Student: The target is serine/arginine repetitive matrix protein 1, with this sequence: METAERFRAAVEKRDLAALEDLFAEDIRLYSPVKFTPFEGRRMVMGLFGVLLRTFEDLRYVGYFEGAAETSSDGQEAPSAILPFRAVVNGRQIHGIDLLQFDGAGRVKEFTVMVRPQSAVQALGQAVLDGLVADGLVPGPGTAPA

The starting minibinder is: MSREEQLLKLLNDFVRAYKAAPPEEKEKVVRKYYNKGWVNFSEDYGDAEIARIFNEVLNRYRQ

This is the structural model for those sequences.
Amino acid sequence: METAERFRAAVEKRDLAALEDLFAEDIRLYSPVKFTPFEGRRMVMGLFGVLLRTFEDLRYVGYFEGAAETSSDGQEAPSAILPFRAVVNGRQIHGIDLLQFDGAGRVKEFTVMVRPQSAVQALGQAVLDGLVADGLVPGPGTAPA
Amino acid sequence: MSREEQLLKLLNDFVRAYKAAPPEEKEKVVRKYYNKGWVNFSEDYGDAEIARIFNEVLNRYRQ
């Protein structure tokens, strides 16, 4: 799908503006570390800012397309799967990005799966630390008492 | 074990680790245990409530 190819190209170039153009305003991102999604284009773009500086040697290694039900409302949507490889804090990551598109062809839902367990743990810590550092989620000692 | 009991166990583990850590390591302990709370309990309580709970506990021992 054209949006999936544009997404891969934007990630490879670390082009955040191009990524933002591909995301629906109400995009939801389901991370590999917690069940509750990140909601809205602003939050998801903040997360990509953290992810792109956290991943080393990030590269996509495959492409699949089809259709699958979305997590939010269970409706079938055009979908793409992009397997990837990366490194976080010296730990190798095998991952899969599931992109699901709305009627305008923008990414409406984004689901990430990662293996192995130690890589998921390292990624989760690095992402939370980055989100707190960027002021996107509350951190210890910065939230009201 | 209930979810509330699991959270209380995590908070007790956090307090024990925080008290035992040398001063230069205490922030690392806070980040580690806050991450565990965020990952494991945001589904039950939400991100803001987990942050509030951890900060309430931290404020009791950060003297």

Where do they meet?

Tutor: The binder's second and third helices face a target helix around Gly124 to Asp129 and two target loops, around Val33 to Phe38 and Pro138 to Gly141. All structures and binding changes here are computed predictions, not measurements. Each mutant carries replacements in the binder and is compared with the parent, the best design so far.

Student: Asn35, on the second helix, hydrogen-bonds to the backbone of target Gly124 and touches Gln125 and Leu128. What happens to binding with Asn35→Phe?

Tutor: It probably improves greatly, and this becomes the parent. The ring lies against all three target residues. Glycine has no side chain, so it likely leaves a flat patch where broad packing is worth more than the lost hydrogen bond.

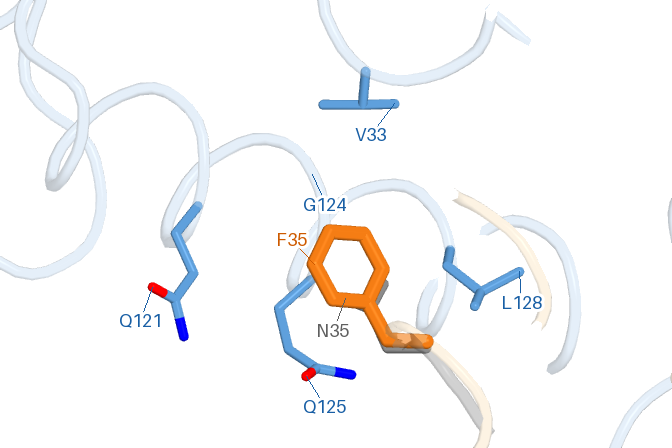
Asn35→Phe, with the old side chain gray, the new one orange, and target Val33, Gln121, Gly124, Gln125 and Leu128 blue. The close-ups each come from a single predicted structure, whose polar contacts are dashed; the discussion ignores those that don't recur across predictions.

Student: Would Phe35→Tyr on that patch give a firmer hold, together with Ser42→Gly at a position without steady contact?

Tutor: Yes, a firmer one is predicted, and both replacements carry forward. Tyrosine covers the same target residues and Gly42 gains no partner, so the contacts don't explain the gain or say which replacement earns it.

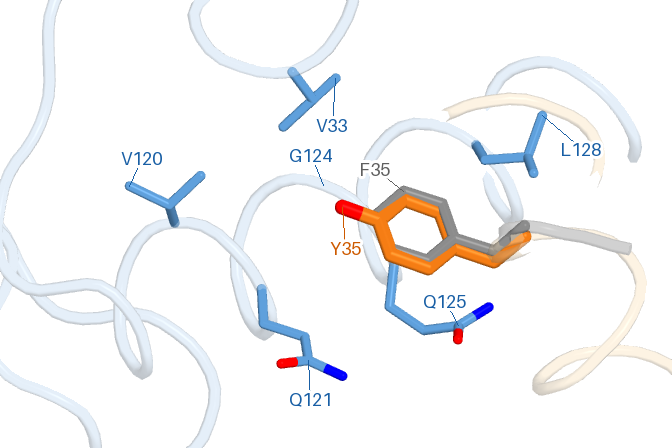
Phe35→Tyr beside target Gly124, Gln125 and Leu128.

Student: What's the outcome of Tyr35→Lys on the same patch, with Asn59→Gln, where asparagine has no regular target partner?

Tutor: A large predicted reduction. Lysine still reaches the patch and adds a hydrogen bond to target Gln121, while binder Arg62 loses one to target Gly141. A flexible, charged chain is probably a poor substitute for a flat ring.

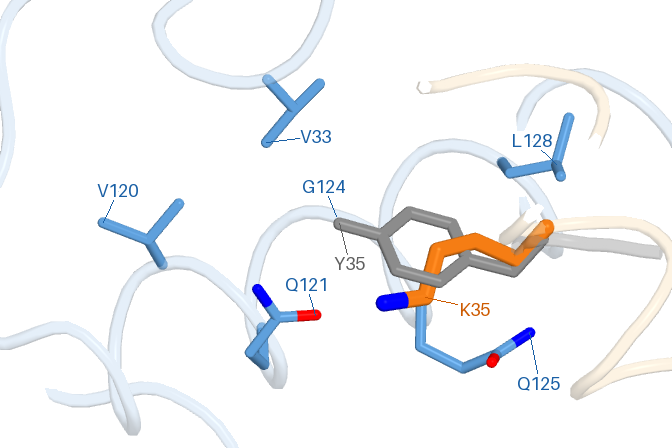
Tyr35→Lys beside target Gln121, Gly124, Gln125 and Leu128.

Student: Tyr34 touches target Leu128, Gly139 and Pro140 and hydrogen-bonds to the Pro138 backbone. Glu43 touches target Phe35 and Thr36. What happens with Tyr34→Ile and Glu43→Met?

Tutor: Binding probably deteriorates sharply. The mutant cannot be placed reliably on the target, so there are no new contacts to read. Losing the tyrosine's link between target helix and loop may be responsible, though Met43 could contribute.

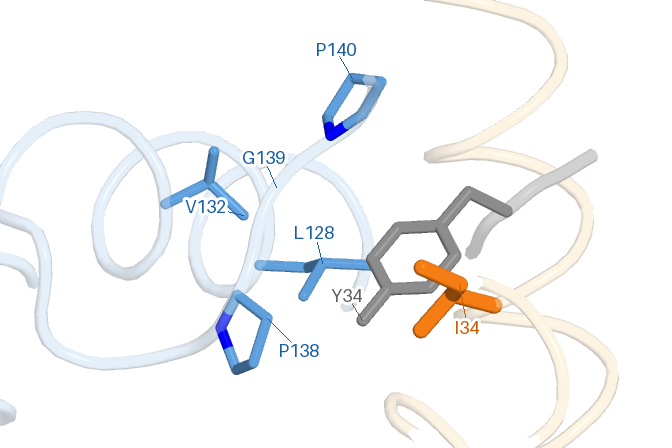
Tyr34→Ile with target Leu128, Pro138, Gly139 and Pro140.

Student: Asn55 touches target Pro140 and bonds to the Gly141 backbone. Would Asn55→Val, with Tyr35→Glu on the target's Gly124 patch, hold more firmly?

Tutor: No, far less firmly, by prediction, and again no trustworthy arrangement emerges. Glutamate brings charge where a ring packs in the parent, and valine's side chain cannot hydrogen-bond. Either could be costly.

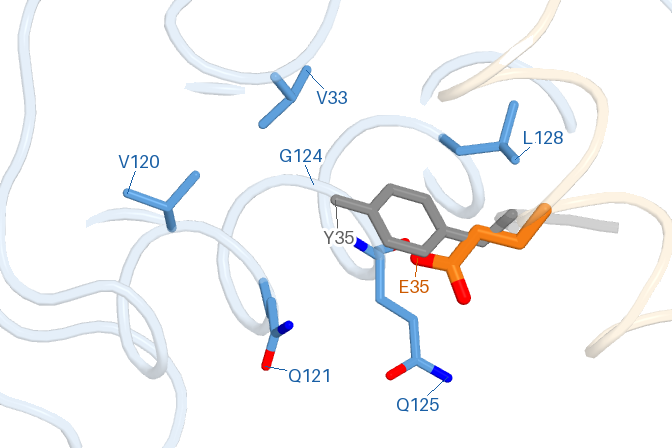
Tyr35→Glu with target Gly124, Gln125 and Leu128.

Student: Neither Gln6, on the first helix, nor Gly37, on the second, steadily contacts the target. What's the outcome of Gln6→Glu with Gly37→Met?

Tutor: A predicted improvement, and both join the parent. Neither new residue engages the target, but binder Phe54 now meets target Pro140, while binder Arg62 loses its bond to target Gly141. Methionine favors a helix more than glycine does and may steady the binding helix, but the two replacements cannot be separated.

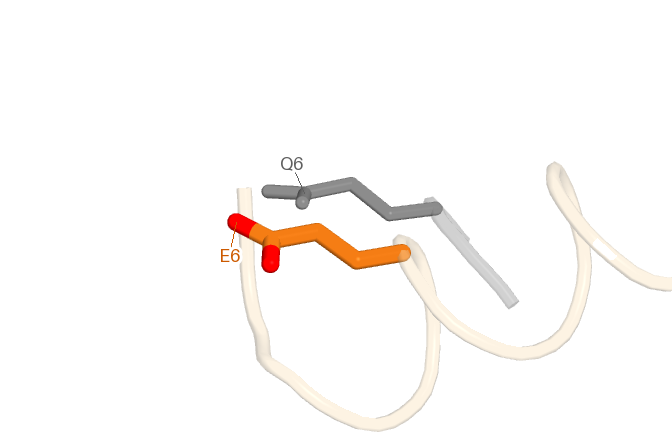
Gln6→Glu, with no target residue near enough to draw.

Student: Ala51, on the third helix, rests on target Pro138. What happens with Ala51→Leu?

Tutor: Binding probably deteriorates. Leucine reaches target Gly139 as well, and binder Arg62 gains contacts. However, binder Tyr34, Asp47 and Asn55 each lose a contact with that loop, suggesting that the extra bulk disturbs a close fit.

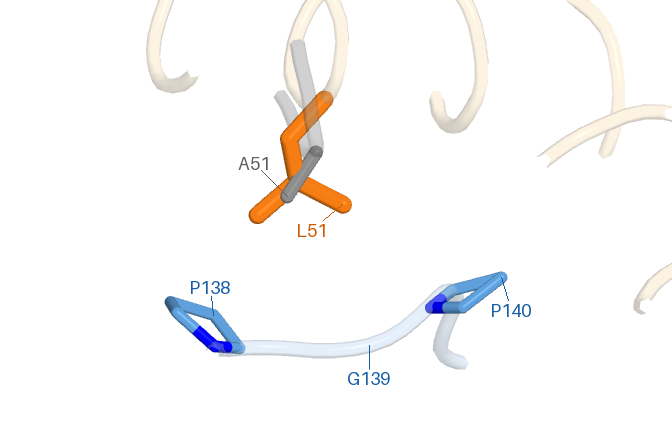
Ala51→Leu beside target Pro138, Gly139 and Pro140.

Student: Asp47 forms a salt bridge with target Lys34 and touches Pro138. Would Asp47→Phe tighten the hold?

Tutor: No, the modelled hold is about as firm as before, and the parent stays. The ring lies against target Lys34, and binder Glu43 gains hydrogen bonds to target Phe35 and Thr36. These may offset the lost salt bridge.

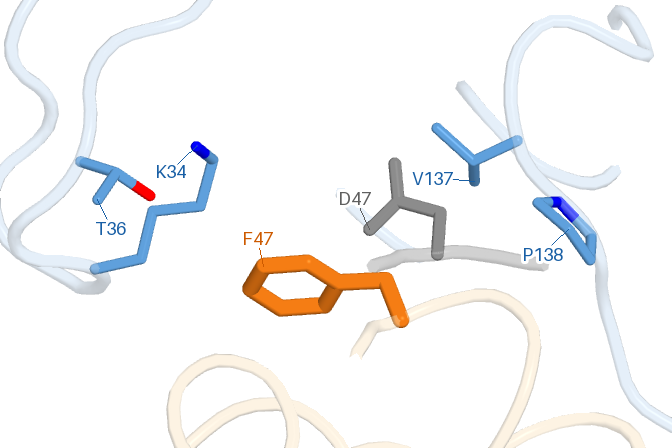
Asp47→Phe near target Lys34, Thr36, Val137 and Pro138.

Student: What's the outcome of Tyr35→Leu on the target's Gly124 patch, with Ala51→Trp against target Pro138?

Tutor: A large reduction in expected binding. Leucine keeps the patch contacts and tryptophan reaches further along the loop, but binder Asn55 loses its bond to target Gly139. Both ring loss at 35 and crowding at 51 are plausible causes. Touching more residues need not mean fitting better.

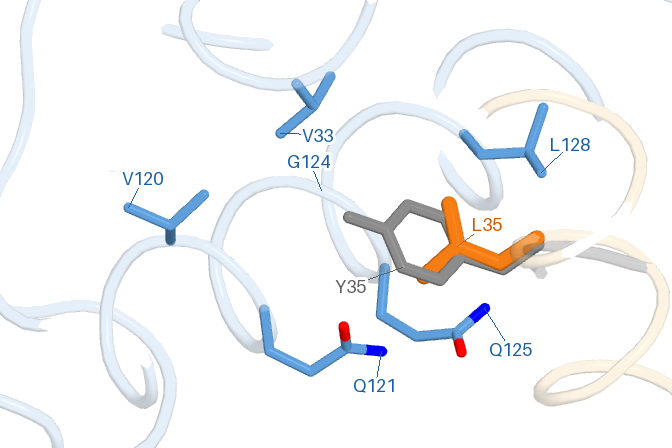
Tyr35→Leu beside target Gly124, Gln125 and Leu128.

Student: Tyr34 spans target Leu128 and the Pro138 loop, while Arg62 only grazes target Gly141. What happens with Tyr34→Ser and Arg62→Gln?

Tutor: Binding probably deteriorates greatly. Serine retains only target Pro140, and Gln62 has no lasting contact. Serine has a hydroxyl too, but seems too short to deliver it to the target's Pro138 backbone.

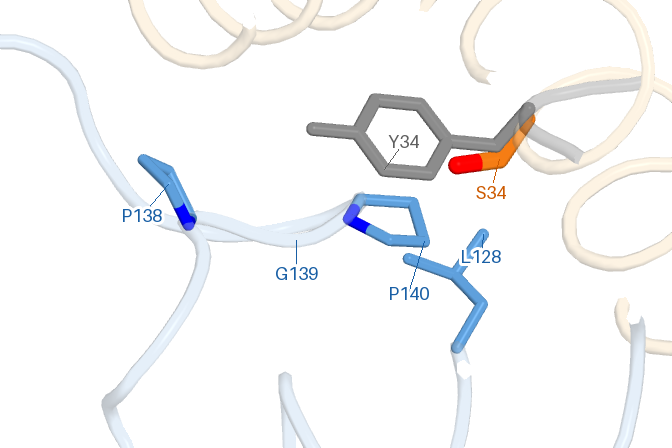
Tyr34→Ser with target Leu128, Pro138, Gly139 and Pro140.

Student: Would Tyr34→Thr at that spanning position hold more firmly, paired with Asn59→Ser away from the contacts?

Tutor: No, the predicted hold is much weaker. Threonine also reaches only target Pro140, and Ser59 stays unengaged. Binder Glu43, Asp47 and Phe54 lose contacts too, so the tyrosine may help seat the wider interface.

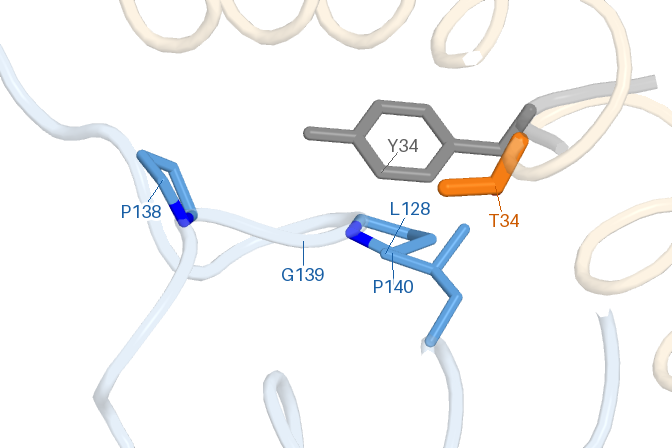
Tyr34→Thr with target Leu128, Pro138, Gly139 and Pro140.

Student: Tyr35 covers the target's Gly124 patch, and Leu58 brushes target Gly141. What's the outcome of Tyr35→His with Leu58→Thr?

Tutor: A steep predicted reduction. Histidine keeps the packing and adds hydrogen bonds to the backbone of target Gly124 and Gln125, while Thr58 makes no steady contact. The patch may prefer a larger, less polar ring, although threonine could also weaken the binder's third helix.

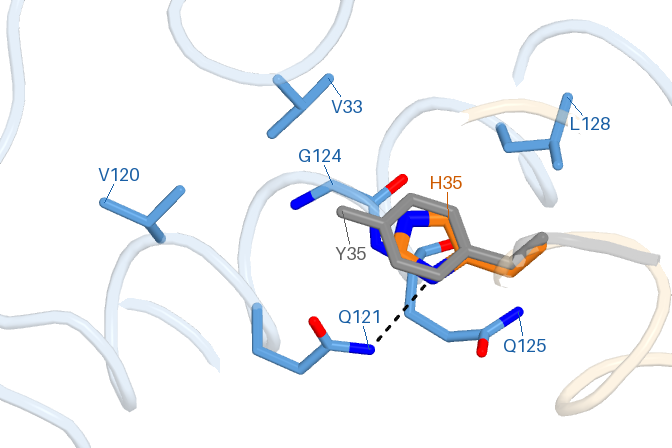
Tyr35→His beside target Gly124, Gln125 and Leu128.

Student: Lys32 just skims target Gln125. What happens with Lys32→Thr?

Tutor: Binding probably stays level, and the parent is kept. Threonine skims the same residue, suggesting that this edge position contributes little with either side chain.

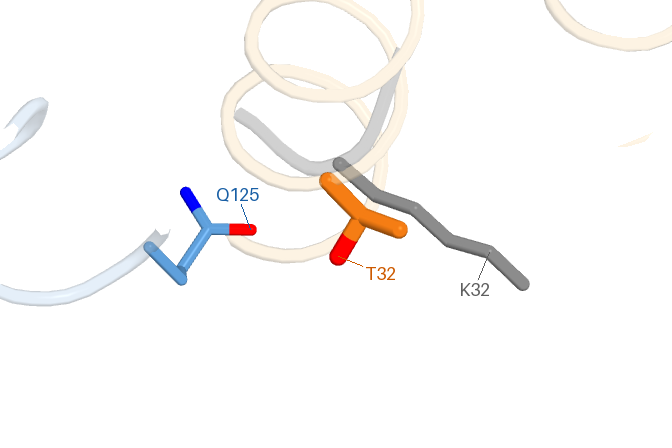
Lys32→Thr near target Gln125.

Student: Ala48 lightly touches target Pro138, and Phe54 rests on target Pro140. Would Ala48→Gln with Phe54→Val hold more firmly?

Tutor: No, less firmly, according to the prediction. Each new residue sits against its respective proline, but binder Asn55 loses its bond to target Gly139. Adding bulk at one spot and removing it at another may shift how the loop lies.

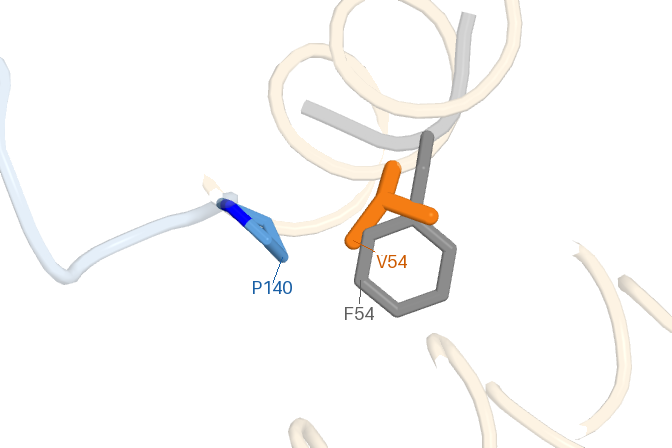
Phe54→Val beside target Pro140.

Student: Tyr34 links target Leu128 to the Pro138 loop, and Ala51 sits against that proline. What's the outcome of Tyr34→Ile, this time with Ala51→Ser?

Tutor: A large reduction in computed binding. Isoleucine keeps target Gly139 and Pro140 but loses Leu128 and the hydrogen bond to the Pro138 backbone. Ser51 makes its own bond to that backbone, apparently without making up the difference. Tyr34 is replaced only in double mutants, but their shared result suggests that its ring and reach matter.

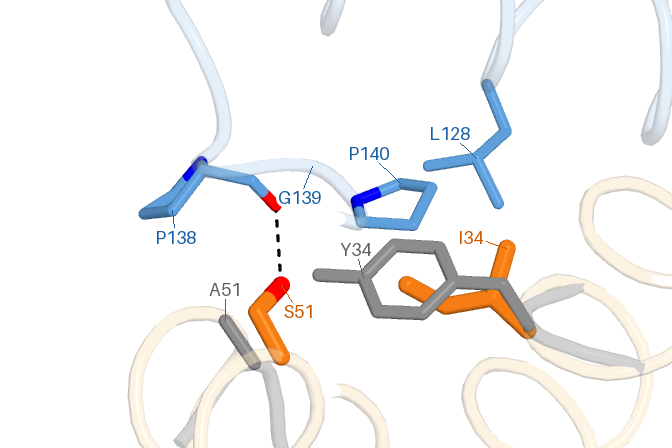
Tyr34→Ile and Ala51→Ser with target Leu128, Pro138, Gly139 and Pro140.

Student: Arg31, on the second helix, makes a salt bridge with target Asp129, and its backbone bonds to target Gln125. What happens with Arg31→Tyr, plus Asn59→Thr outside the contacts?

Tutor: Binding probably deteriorates. Tyrosine keeps the backbone bond and touches target Pro140, while Thr59 finds no partner. The new packing likely fails to repay the lost charge pair.

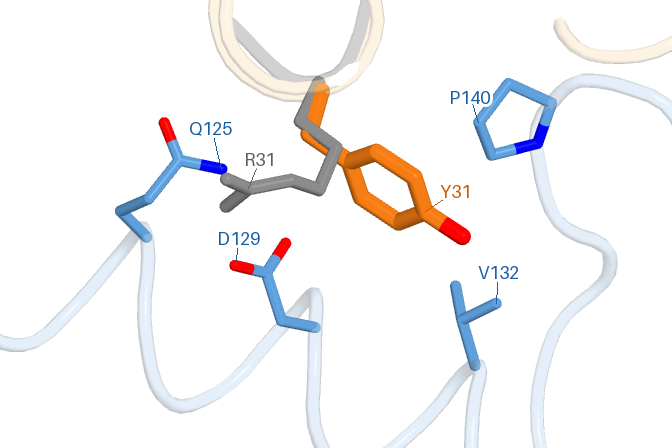
Arg31→Tyr with target Gln125, Asp129, Val132 and Pro140.

Student: Arg31 pairs with target Asp129, and Val39, further along the same helix, rests on target Val33. Would Arg31→Gly with Val39→Arg hold more firmly?

Tutor: No, the expected hold is weaker. Glycine keeps the backbone bond to target Gln125 but cannot form the salt bridge, and Arg39 only brushes target Val33 and Gln121. Both mutants at 31 lose the charge pair, which points to its value, though here a more flexible helix or the lost valine packing could share the blame.

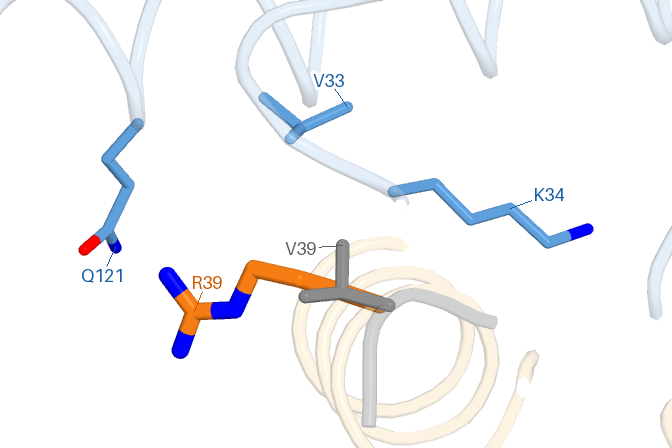
Val39→Arg near target Val33, Lys34 and Gln121.

Student: The methyl group of Ala51 meets target Pro138. What's the outcome of Ala51→Gly?

Tutor: A predicted reduction. Glycine has no steady contact with the target, although binder Trp38 picks up target Leu131. Since leucine also fares worse here, alanine seems about the size of the available space. Glycine may also loosen the helix.

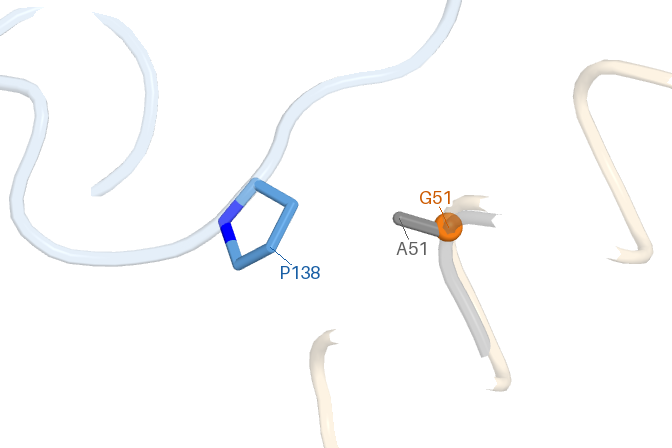
Ala51→Gly beside target Pro138.

Student: Trp38, on the second helix, lies against target Val33, Lys34, Phe38 and Leu128, while Leu58 grazes target Gly141. What happens with Trp38→Gln and Leu58→Ser?

Tutor: Binding probably deteriorates. Glutamine keeps only target Leu128, and Ser58 has no regular partner. Binder Val39, Asp47 and Ala51 lose packing, though Tyr34 and Glu43 gain contacts. The broad tryptophan ring likely bridges the target's Val33 loop and its helix in a way glutamine cannot, but Ser58 may contribute.

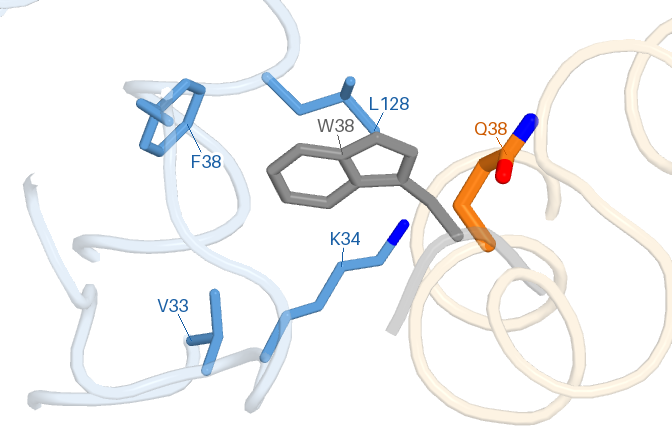
Trp38→Gln with target Val33, Lys34, Phe38 and Leu128.

Student: Which design comes out best overall?

Tutor: The parent carrying Gln6→Glu, Asn35→Tyr, Gly37→Met and Ser42→Gly. It is predicted to bind far better than the starting design, with a confidently modelled interface. Its sequence is: MSREEELLKLLNDFVRAYKAAPPEEKEKVVRKYYYKMWVNFGEDYGDAEIARIFNEVLNRYRQ

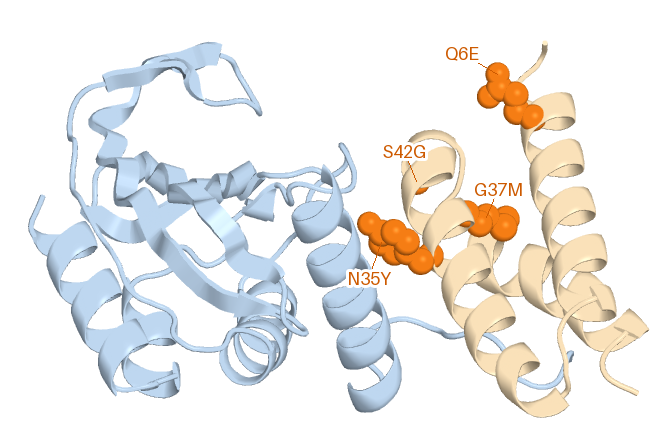
The whole final complex, with the target pale blue, the binder pale orange, and side chains that differ from the start as orange spheres.

Student: What does this target want from a binder?

Tutor: The predictions favor three aromatic residues on the binder's second helix. Position 35 suits tyrosine or phenylalanine, lying over target Gly124, Gln125 and Leu128. Tyr34 reaches from target Leu128 to the Pro138 loop, and Trp38 joins that same leucine to the target's Val33 loop.

Around these, they favor arginine at 31 opposite target Asp129, and alanine at 51 against target Pro138. Binder Val39, Phe54 and Asn55 also look worth keeping for their contacts with the target loops, though each is replaced only alongside another residue. Binder positions 32 and 47 appear more tolerant.

They disfavor smaller side chains at 34 and 38, charged residues, leucine or histidine at 35, and either bulk or glycine at 51, with the caution that much of this comes from double mutants. An added hydrogen bond is not expected to make up for losing a well-placed ring.